Antibody swaps against a Bdellovibrio DUF2383 domain-containing protein

The binder, an antibody Fv, covers a surface of the Bdellovibrio DUF2383 domain-containing protein where helices meet short strands and hydrophobic side chains lie among charged ones.

Target: MTSTILTNFELHQIERKIEEIFAVLDDLDPEVLEHADKLARHHEILDHYESLLKLSYKKARITESGLKLV

Starting Fv: VH: QVQLVQSGAEVKKPGSSVKVSCKASGGYFSLQAYSWVRQAPGQGLEWMGWIVPIYGLTNYAQKFQGRVIITADESSNTAYMELNSLKSEDTAVYYCAKDRRFFGIVSTENPTAKFHIWGQGTMVTVSS VL: DIVLTQTPLSLPVSLGDQASISCRSSQSLLNSDGNNALHWYLQKPGQSPKLLIYKASNRYSGVPDRFSGSGSGTDFTLKISRVEAEDLGVYFCSQSLNVLTITFGAGTKLELK

Predicted starting complex, target first:
Amino acid sequence: MTSTILTNFELHQIERKIEEIFAVLDDLDPEVLEHADKLARHHEILDHYESLLKLSYKKARITESGLKLV
Amino acid sequence: QVQLVQSGAEVKKPGSSVKVSCKASGGYFSLQAYSWVRQAPGQGLEWMGWIVPIYGLTNYAQKFQGRVIITADESSNTAYMELNSLKSEDTAVYYCAKDRRFFGIVSTENPTAKFHIWGQGTMVTVSS
Amino acid sequence: DIVLTQTPLSLPVSLGDQASISCRSSQSLLNSDGNNALHWYLQKPGQSPKLLIYKASNRYSGVPDRFSGSGSGTDFTLKISRVEAEDLGVYFCSQSLNVLTITFGAGTKLELK
Repeated sequence: MTSTILTNFELHQIERKIEEIFAVLDDLDPEVLEHADKLARHHEILDHYESLLKLSYKKARITESGLKLV
Repeated sequence: QVQLVQSGAEVKKPGSSVKVSCKASGGYFSLQAYSWVRQAPGQGLEWMGWIVPIYGLTNYAQKFQGRVIITADESSNTAYMELNSLKSEDTAVYYCAKDRRFFGIVSTENPTAKFHIWGQGTMVTVSS
Repeated sequence: DIVLTQTPLSLPVSLGDQASISCRSSQSLLNSDGNNALHWYLQKPGQSPKLLIYKASNRYSGVPDRFSGSGSGTDFTLKISRVEAEDLGVYFCSQSLNVLTITFGAGTKLELK
């Protein structure tokens, strides 16, 4: 049974990587065969990052400029 | 990349409620933000609110506060908008739209709510 | 709320004309990062809106270069250098300076004379 606690530095790096992945995904078409493997690999990475982020975001709140930890 | 597919048209009586669904397919759901925007016949666009599904956080336009509930189901990649106490003025096409690629907490830059992907719209008619 | 005022509300054109649409904001839309939080959409008849220009002057992917956006602060302009039939429809400006309250202009209908 494993639990990962992330520092703000690690969260920042993960969030930057997610933004890079979304930039790549914007150029991919799921109906194009040569894109299918790349789409699947990036979705697996995003699933992993989502799991890590859910452990860290319990006390977020919305502000005019975006989300902040409380 | 992502496609947003909305539920079908609805006819409602005044005082009732409507719940419109918006299923995200071909993309990644939980790490992005989703807005609801409506358009009355022959009228302009009116933003209603947004949700960040990974965090379950919502924000509503003041006009709709108390009447609108926006939710998300990560297991079905679906966002929902429920509007209560319907009036004839609520007759409109209701759109869902993706308003950001990613909505982070610690690395968030100044947000830019650009709606680059829209659902096909759901007509809700409120009449006696 | 930030009010966006579009002029004109209707813009009759001939194909090949240059078109210019104005959006004026009740408040400056210039962010602290130097970007203007103003965006332009086209809604063709019977279709959902589509993003054309973001942050005042950046063309979205796939948008032809005959579309250009300009302006800063409170005054913004969308120009179409040579109108084509597929450009007809309603143009909306939108602001996202305050993500708690997003607003749209009333729209400008680009239509044939």

All structures and outcomes here come from computation, and none is measured. Numbering is sequential along each chain, not by antibody convention. Each candidate is built on the incumbent, the best design so far, and its swaps carry forward only if it takes over.

The first candidate combines heavy-chain S107P and P111L with light-chain L97Y. The serine's backbone hydrogen-bonds to target E15, the proline meets target S65, and the leucine grazes target E64. Predicted binding holds. The new proline takes over the S65 contact, perhaps offsetting lost bonds to E15.

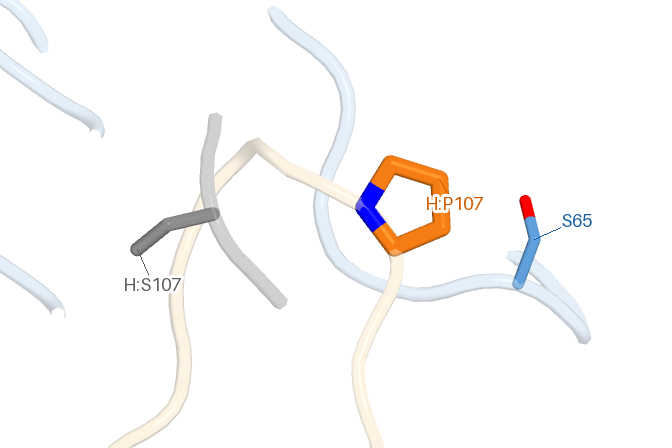
Heavy-chain S107P beside target S65, with the old side chain gray, the new one orange and target residues blue. The close-ups each come from a single predicted structure, whose polar contacts are dashed; only those that persist from model to model count as bonds in the text.

Heavy-chain L31D replaces a leucine resting on target I18, F22, L46 and E50, while light-chain N98Y and L100T alter contacts around target E64. With these swaps, the modelled association seems to deteriorate. The Fv cannot be placed reliably, but aspartate plausibly suits neither a hydrophobic patch nor the glutamate beside it.

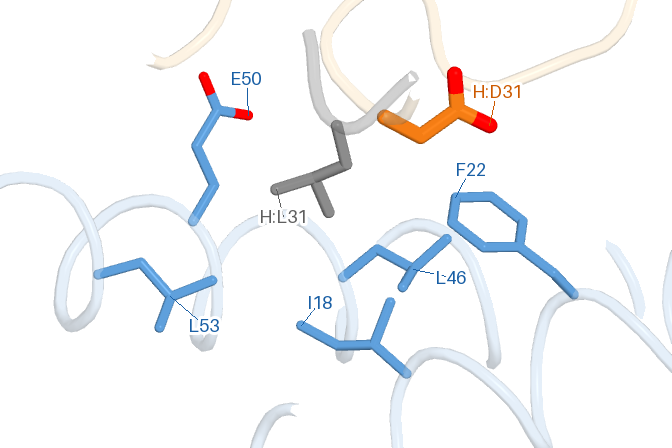
Heavy-chain L31D, laid onto the earlier pose, with target I18, F22, L46 and E50.

Heavy-chain Y28 lies against target F22, H43 and L46 and hydrogen-bonds to D47 and E50; light-chain V99 touches target E64. When Y28G and V99G enter the incumbent, predicted binding is essentially unchanged. The Fv shifts, and backbone bonds from heavy-chain G28 and S30 to target D47 and E50 may compensate for the missing ring.

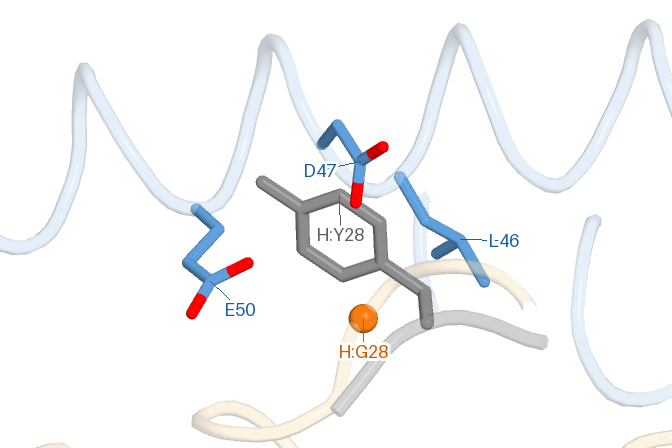
Heavy-chain Y28G with target L46, D47 and E50.

Heavy-chain L31T, G104P and I105Y change the leucine on the helical patch, a glycine skimming target E15 and L67, and an isoleucine against target Y57, L67 and L69. With these introduced, computed affinity falls. No dependable placement emerges, so lost hydrophobic contact, a stiffened CDR-H3 and crowding by tyrosine all remain possible causes.

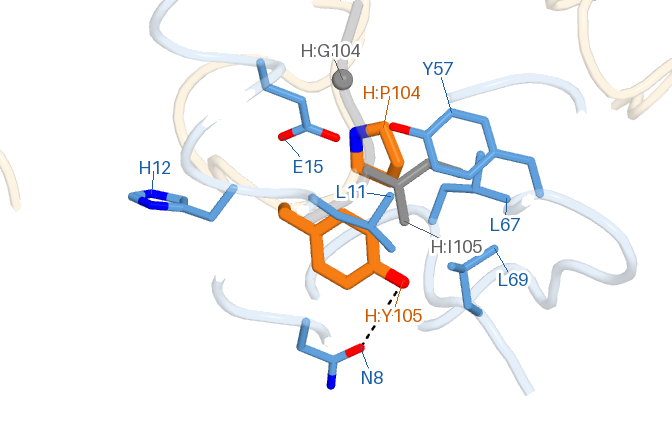
Heavy-chain I105Y and G104P near target E15, Y57, L67 and L69.

Next come heavy-chain Y55G, F102I and I105V. The tyrosine and isoleucine share target Y57 and L67, while the phenylalanine covers target E15, I18 and L53. Binding is predicted to hold. The glycine makes no lasting contact, but heavy-chain I102 reaches target I18 and Y57 and the valine finds target R61, possibly balancing the losses.

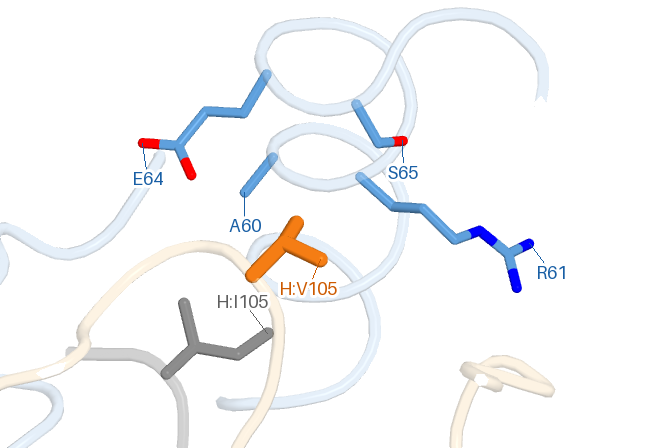
Heavy-chain I105V with target A60, R61, E64 and S65.

Heavy-chain Y28L and L31I alter the CDR-H1 pair lying over target F22 and L46. With both, the modelled association seems to hold. In a shifted pose, the new leucine covers target I18, F22, L46 and E50, and the isoleucine moves to target Y57. One leucine apparently stands in for another.

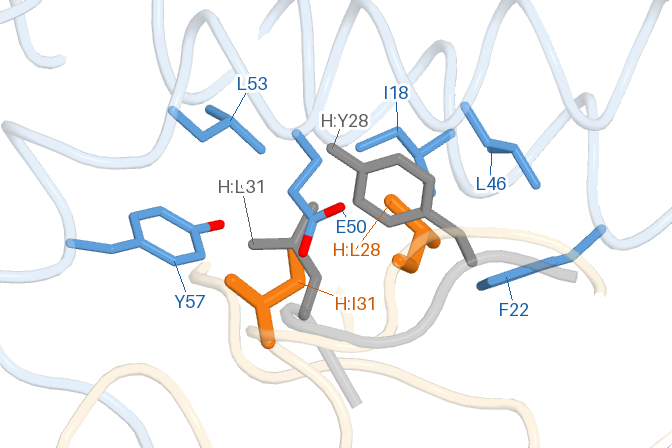
Heavy-chain Y28L and L31I with target I18, F22, L46, E50 and Y57.

Heavy-chain L31Q and light-chain L100N put amides in place of leucines that touch, respectively, the helical patch and target T63 and E64. When they are introduced, predicted binding weakens. The resulting geometry is uncertain, though the cost of burying polar groups is a reasonable suspect.

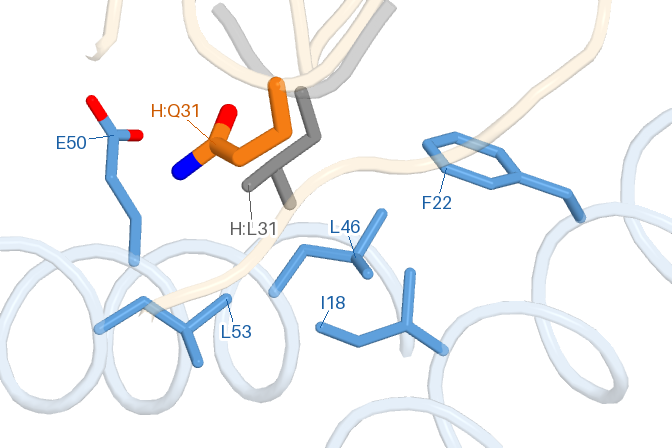
Heavy-chain L31Q, laid onto the earlier pose, with target I18, F22, L46 and E50.

Heavy-chain Y34H, G104A and V106L replace a tyrosine with no stable target contact, the glycine near target E15, and a valine on target L11, H12 and E15. Computed affinity rises sharply, and this candidate becomes the incumbent. The alanine rests on target E15 and E19, while the leucine reaches target L69 and adds a backbone bond to H12. The histidine stays out of contact. As the pose shifts, heavy-chain Y55 gains hydrogen bonds to target E15 and the A60 backbone. A snugger CDR-H3 may explain the gain, although no swap is tested alone.

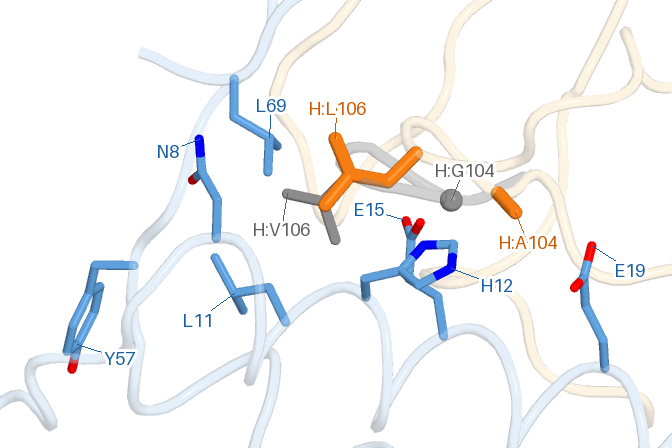
Heavy-chain V106L and G104A with target L11, H12, E15, E19 and L69.

On this new incumbent, heavy-chain S30E, A104M and L106T change a serine brushing target E50 and K54, the alanine on E15 and E19, and the leucine spanning L11, H12 and L69. Predicted binding worsens. The glutamate forms a salt bridge with target K54, and methionine keeps alanine's partners. Threonine hydrogen-bonds to target H12 and E15 but loses L69, and heavy-chain Y55 loses its backbone bond. The new polar contacts seem not to repay these losses.

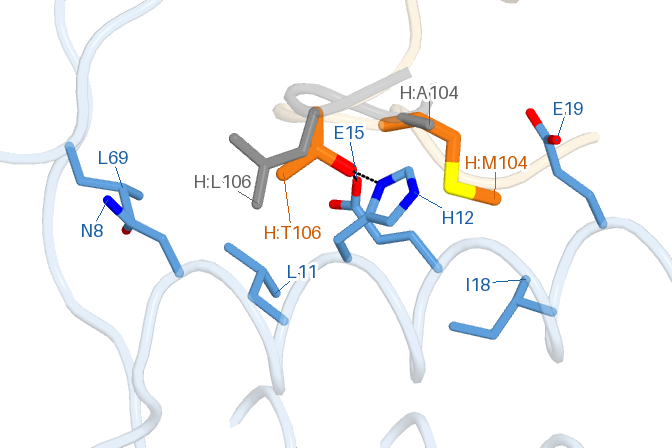
Heavy-chain L106T and A104M with target L11, H12, E15, E19 and L69.

Heavy-chain S30W and S107Y enlarge serines lightly touching target E50 and K54, and E15 and E19, respectively; light-chain L100V shortens a side chain on target I62. With these, the modelled association seems to deteriorate badly. Valine keeps its contact, tryptophan meets target L53 and K54, and tyrosine meets target E15, R16 and E19. However, heavy-chain I54 and F102 lose their respective holds on target K54 and L53, suggesting that the added bulk displaces useful packing.

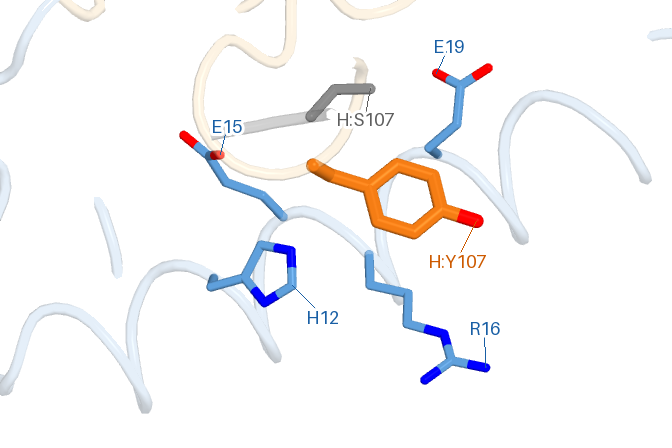
Heavy-chain S107Y with target H12, E15, R16 and E19.

Heavy-chain L31M, R100K and F103Y change the leucine on target F22 and E50, an arginine paired with target D26, and a phenylalanine on target L67. When they enter the incumbent, predicted binding is greatly weakened. Methionine and lysine retain the old partners, but tyrosine only skims target L67, and heavy-chain Y55 loses its bonds to target E15 and A60. Even conservative swaps may unsettle the fit along the strands.

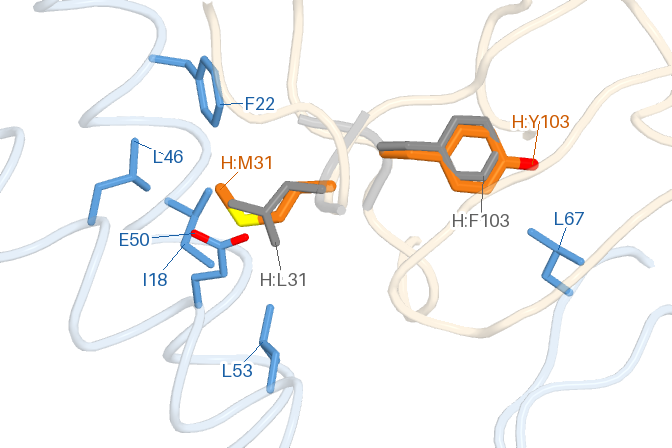
Heavy-chain L31M and F103Y with target I18, F22, E50 and L67.

Heavy-chain I54F and Y55W enlarge an isoleucine on target L53 and K54 and the tyrosine bonded to target E15 and A60. With both introduced, computed affinity falls. The new rings both touch the target in a shifted pose, but tryptophan makes neither of tyrosine's hydrogen bonds, which probably contributes.

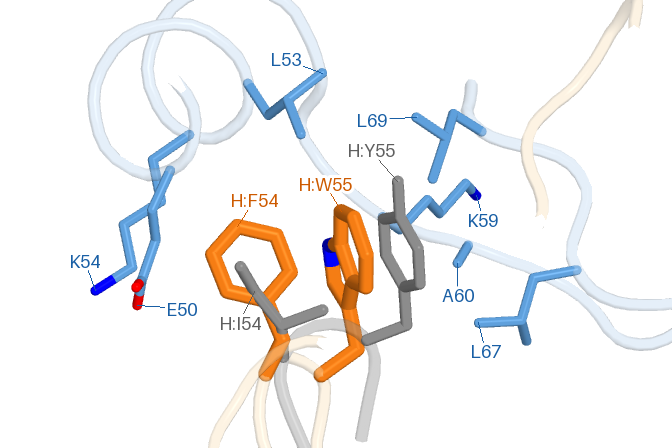
Heavy-chain Y55W and I54F with target L53, K54, K59, A60 and L69.

Heavy-chain L31S, Q32E and I105M alter the leucine on target F22, a glutamine grazing that same ring, and the isoleucine on target A60, L67 and L69. Predicted binding is much worse. The model settles on no clear arrangement; a more polar, more acidic CDR-H1 may be poorly matched to a greasy patch ringed by acids.

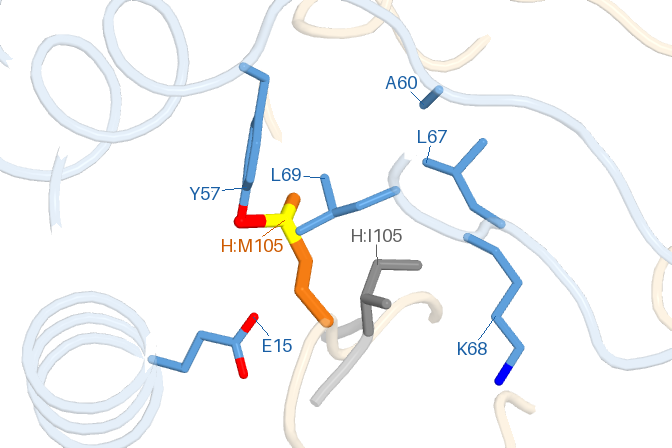
Heavy-chain I105M with target E15, A60, L67 and L69.

Heavy-chain L31N, L57I and L106F replace leucines lying, in turn, on target F22 and E50, on A60, R61, I62 and L67, and on L11, H12 and L69. With these swaps, the modelled association seems to deteriorate severely. Contacts cannot be assigned with confidence, leaving asparagine's polarity and the altered shapes as possible reasons.

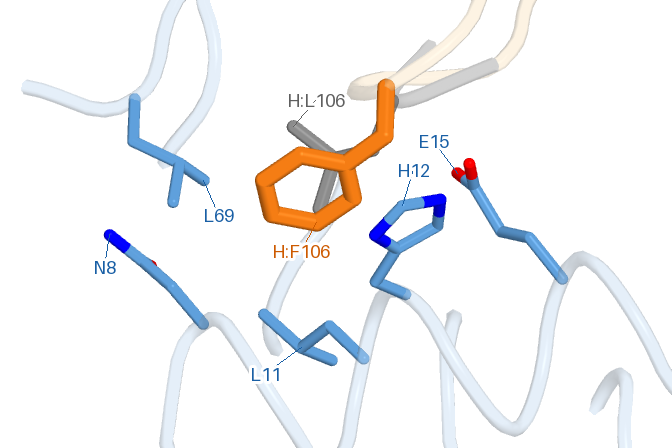
Heavy-chain L106F with target L11, H12, E15 and L69.

Heavy-chain S30H and L106N change the serine near target E50 and K54 and the leucine between target L11 and L69. When they are introduced, predicted binding weakens greatly. No trustworthy pose results, but asparagine, though close to leucine in size, presumably cannot supply its hydrophobic contact.

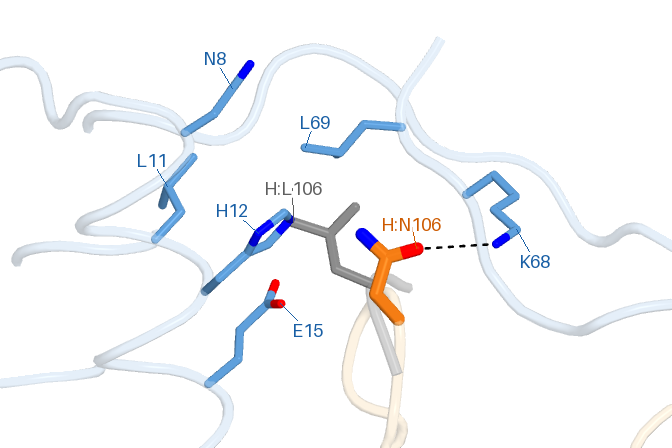
Heavy-chain L106N with target L11, H12, E15 and L69.

Heavy-chain L57W and L106I replace the leucine along target A60 to I62 and the one reaching target L69. Computed affinity drops steeply. Tryptophan loses target R61, isoleucine loses target L69, and the pose shifts, taking heavy-chain Y28 off target F22. Isoleucine's branching near the backbone may limit its reach, though tryptophan's bulk could matter as much.

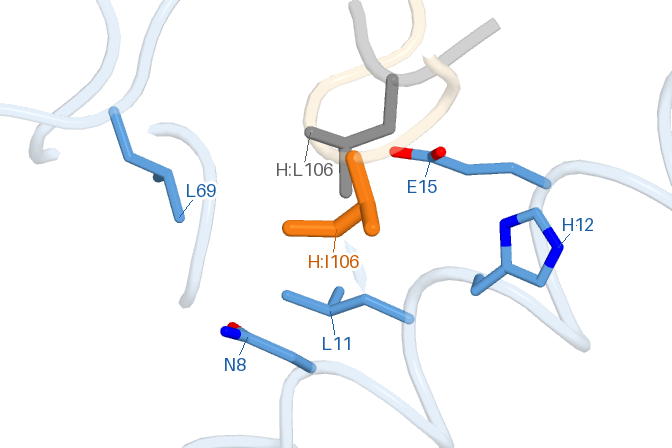
Heavy-chain L106I with target L11, H12, E15 and L69.

Heavy-chain G56R and I105V change a glycine just within reach of target K59 and A60 and the isoleucine on target A60, L67 and L69. Predicted binding improves, and this candidate becomes the incumbent. Arginine lies against target K59, while valine keeps isoleucine's contacts and adds target K68. Since arginine and lysine are both positive, closer packing on the strands is a likelier explanation than attraction between them.

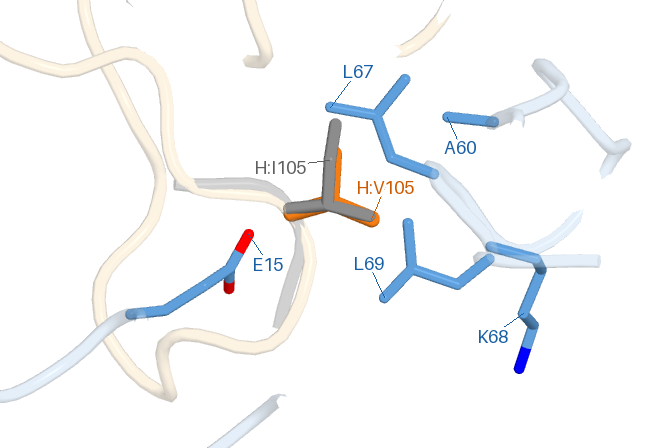
Heavy-chain I105V with target E15, A60, L67, K68 and L69.

The best design overall carries heavy-chain Y34H, G56R, G104A, I105V and V106L. It is predicted to bind far better than the starting Fv, with moderate confidence in the modelled interface.

Final Fv: VH: QVQLVQSGAEVKKPGSSVKVSCKASGGYFSLQAHSWVRQAPGQGLEWMGWIVPIYRLTNYAQKFQGRVIITADESSNTAYMELNSLKSEDTAVYYCAKDRRFFAVLSTENPTAKFHIWGQGTMVTVSS VL: DIVLTQTPLSLPVSLGDQASISCRSSQSLLNSDGNNALHWYLQKPGQSPKLLIYKASNRYSGVPDRFSGSGSGTDFTLKISRVEAEDLGVYFCSQSLNVLTITFGAGTKLELK

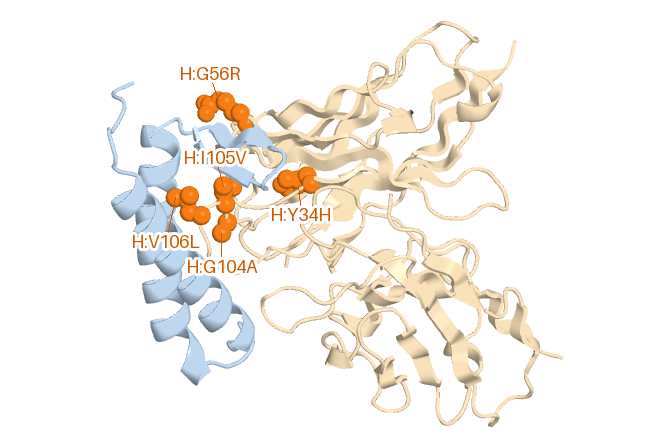
The final complex, with the target pale blue, the binder pale orange and the changed side chains as orange spheres.

The predictions favor a binder whose heavy chain covers the target's hydrophobic patches and bonds to the acids around them. In CDR-H3, that means a small alanine at 104 against target E15 and E19, a compact valine at 105 on the strands, and a leucine at 106 linking target L11 and H12 to L69. Loop backbone bonds engage target E15, and heavy-chain R100 and R101 pair with target D26. In CDR-H2, tyrosine at 55 bonds to target E15 and A60, with arginine at 56 and leucine at 57 lying along the strand. In CDR-H1, a leucine is favored against target F22. The light chain makes little contact.

The predictions disfavor polar residues at heavy-chain 31, larger ones at heavy-chain 30, and replacing heavy-chain L106 with a polar, aromatic or beta-branched residue. Because the swaps all come in groups, these preferences are inferences from recurring patterns. Added bulk or an extra salt bridge seems a poor trade when it disturbs the packing already there.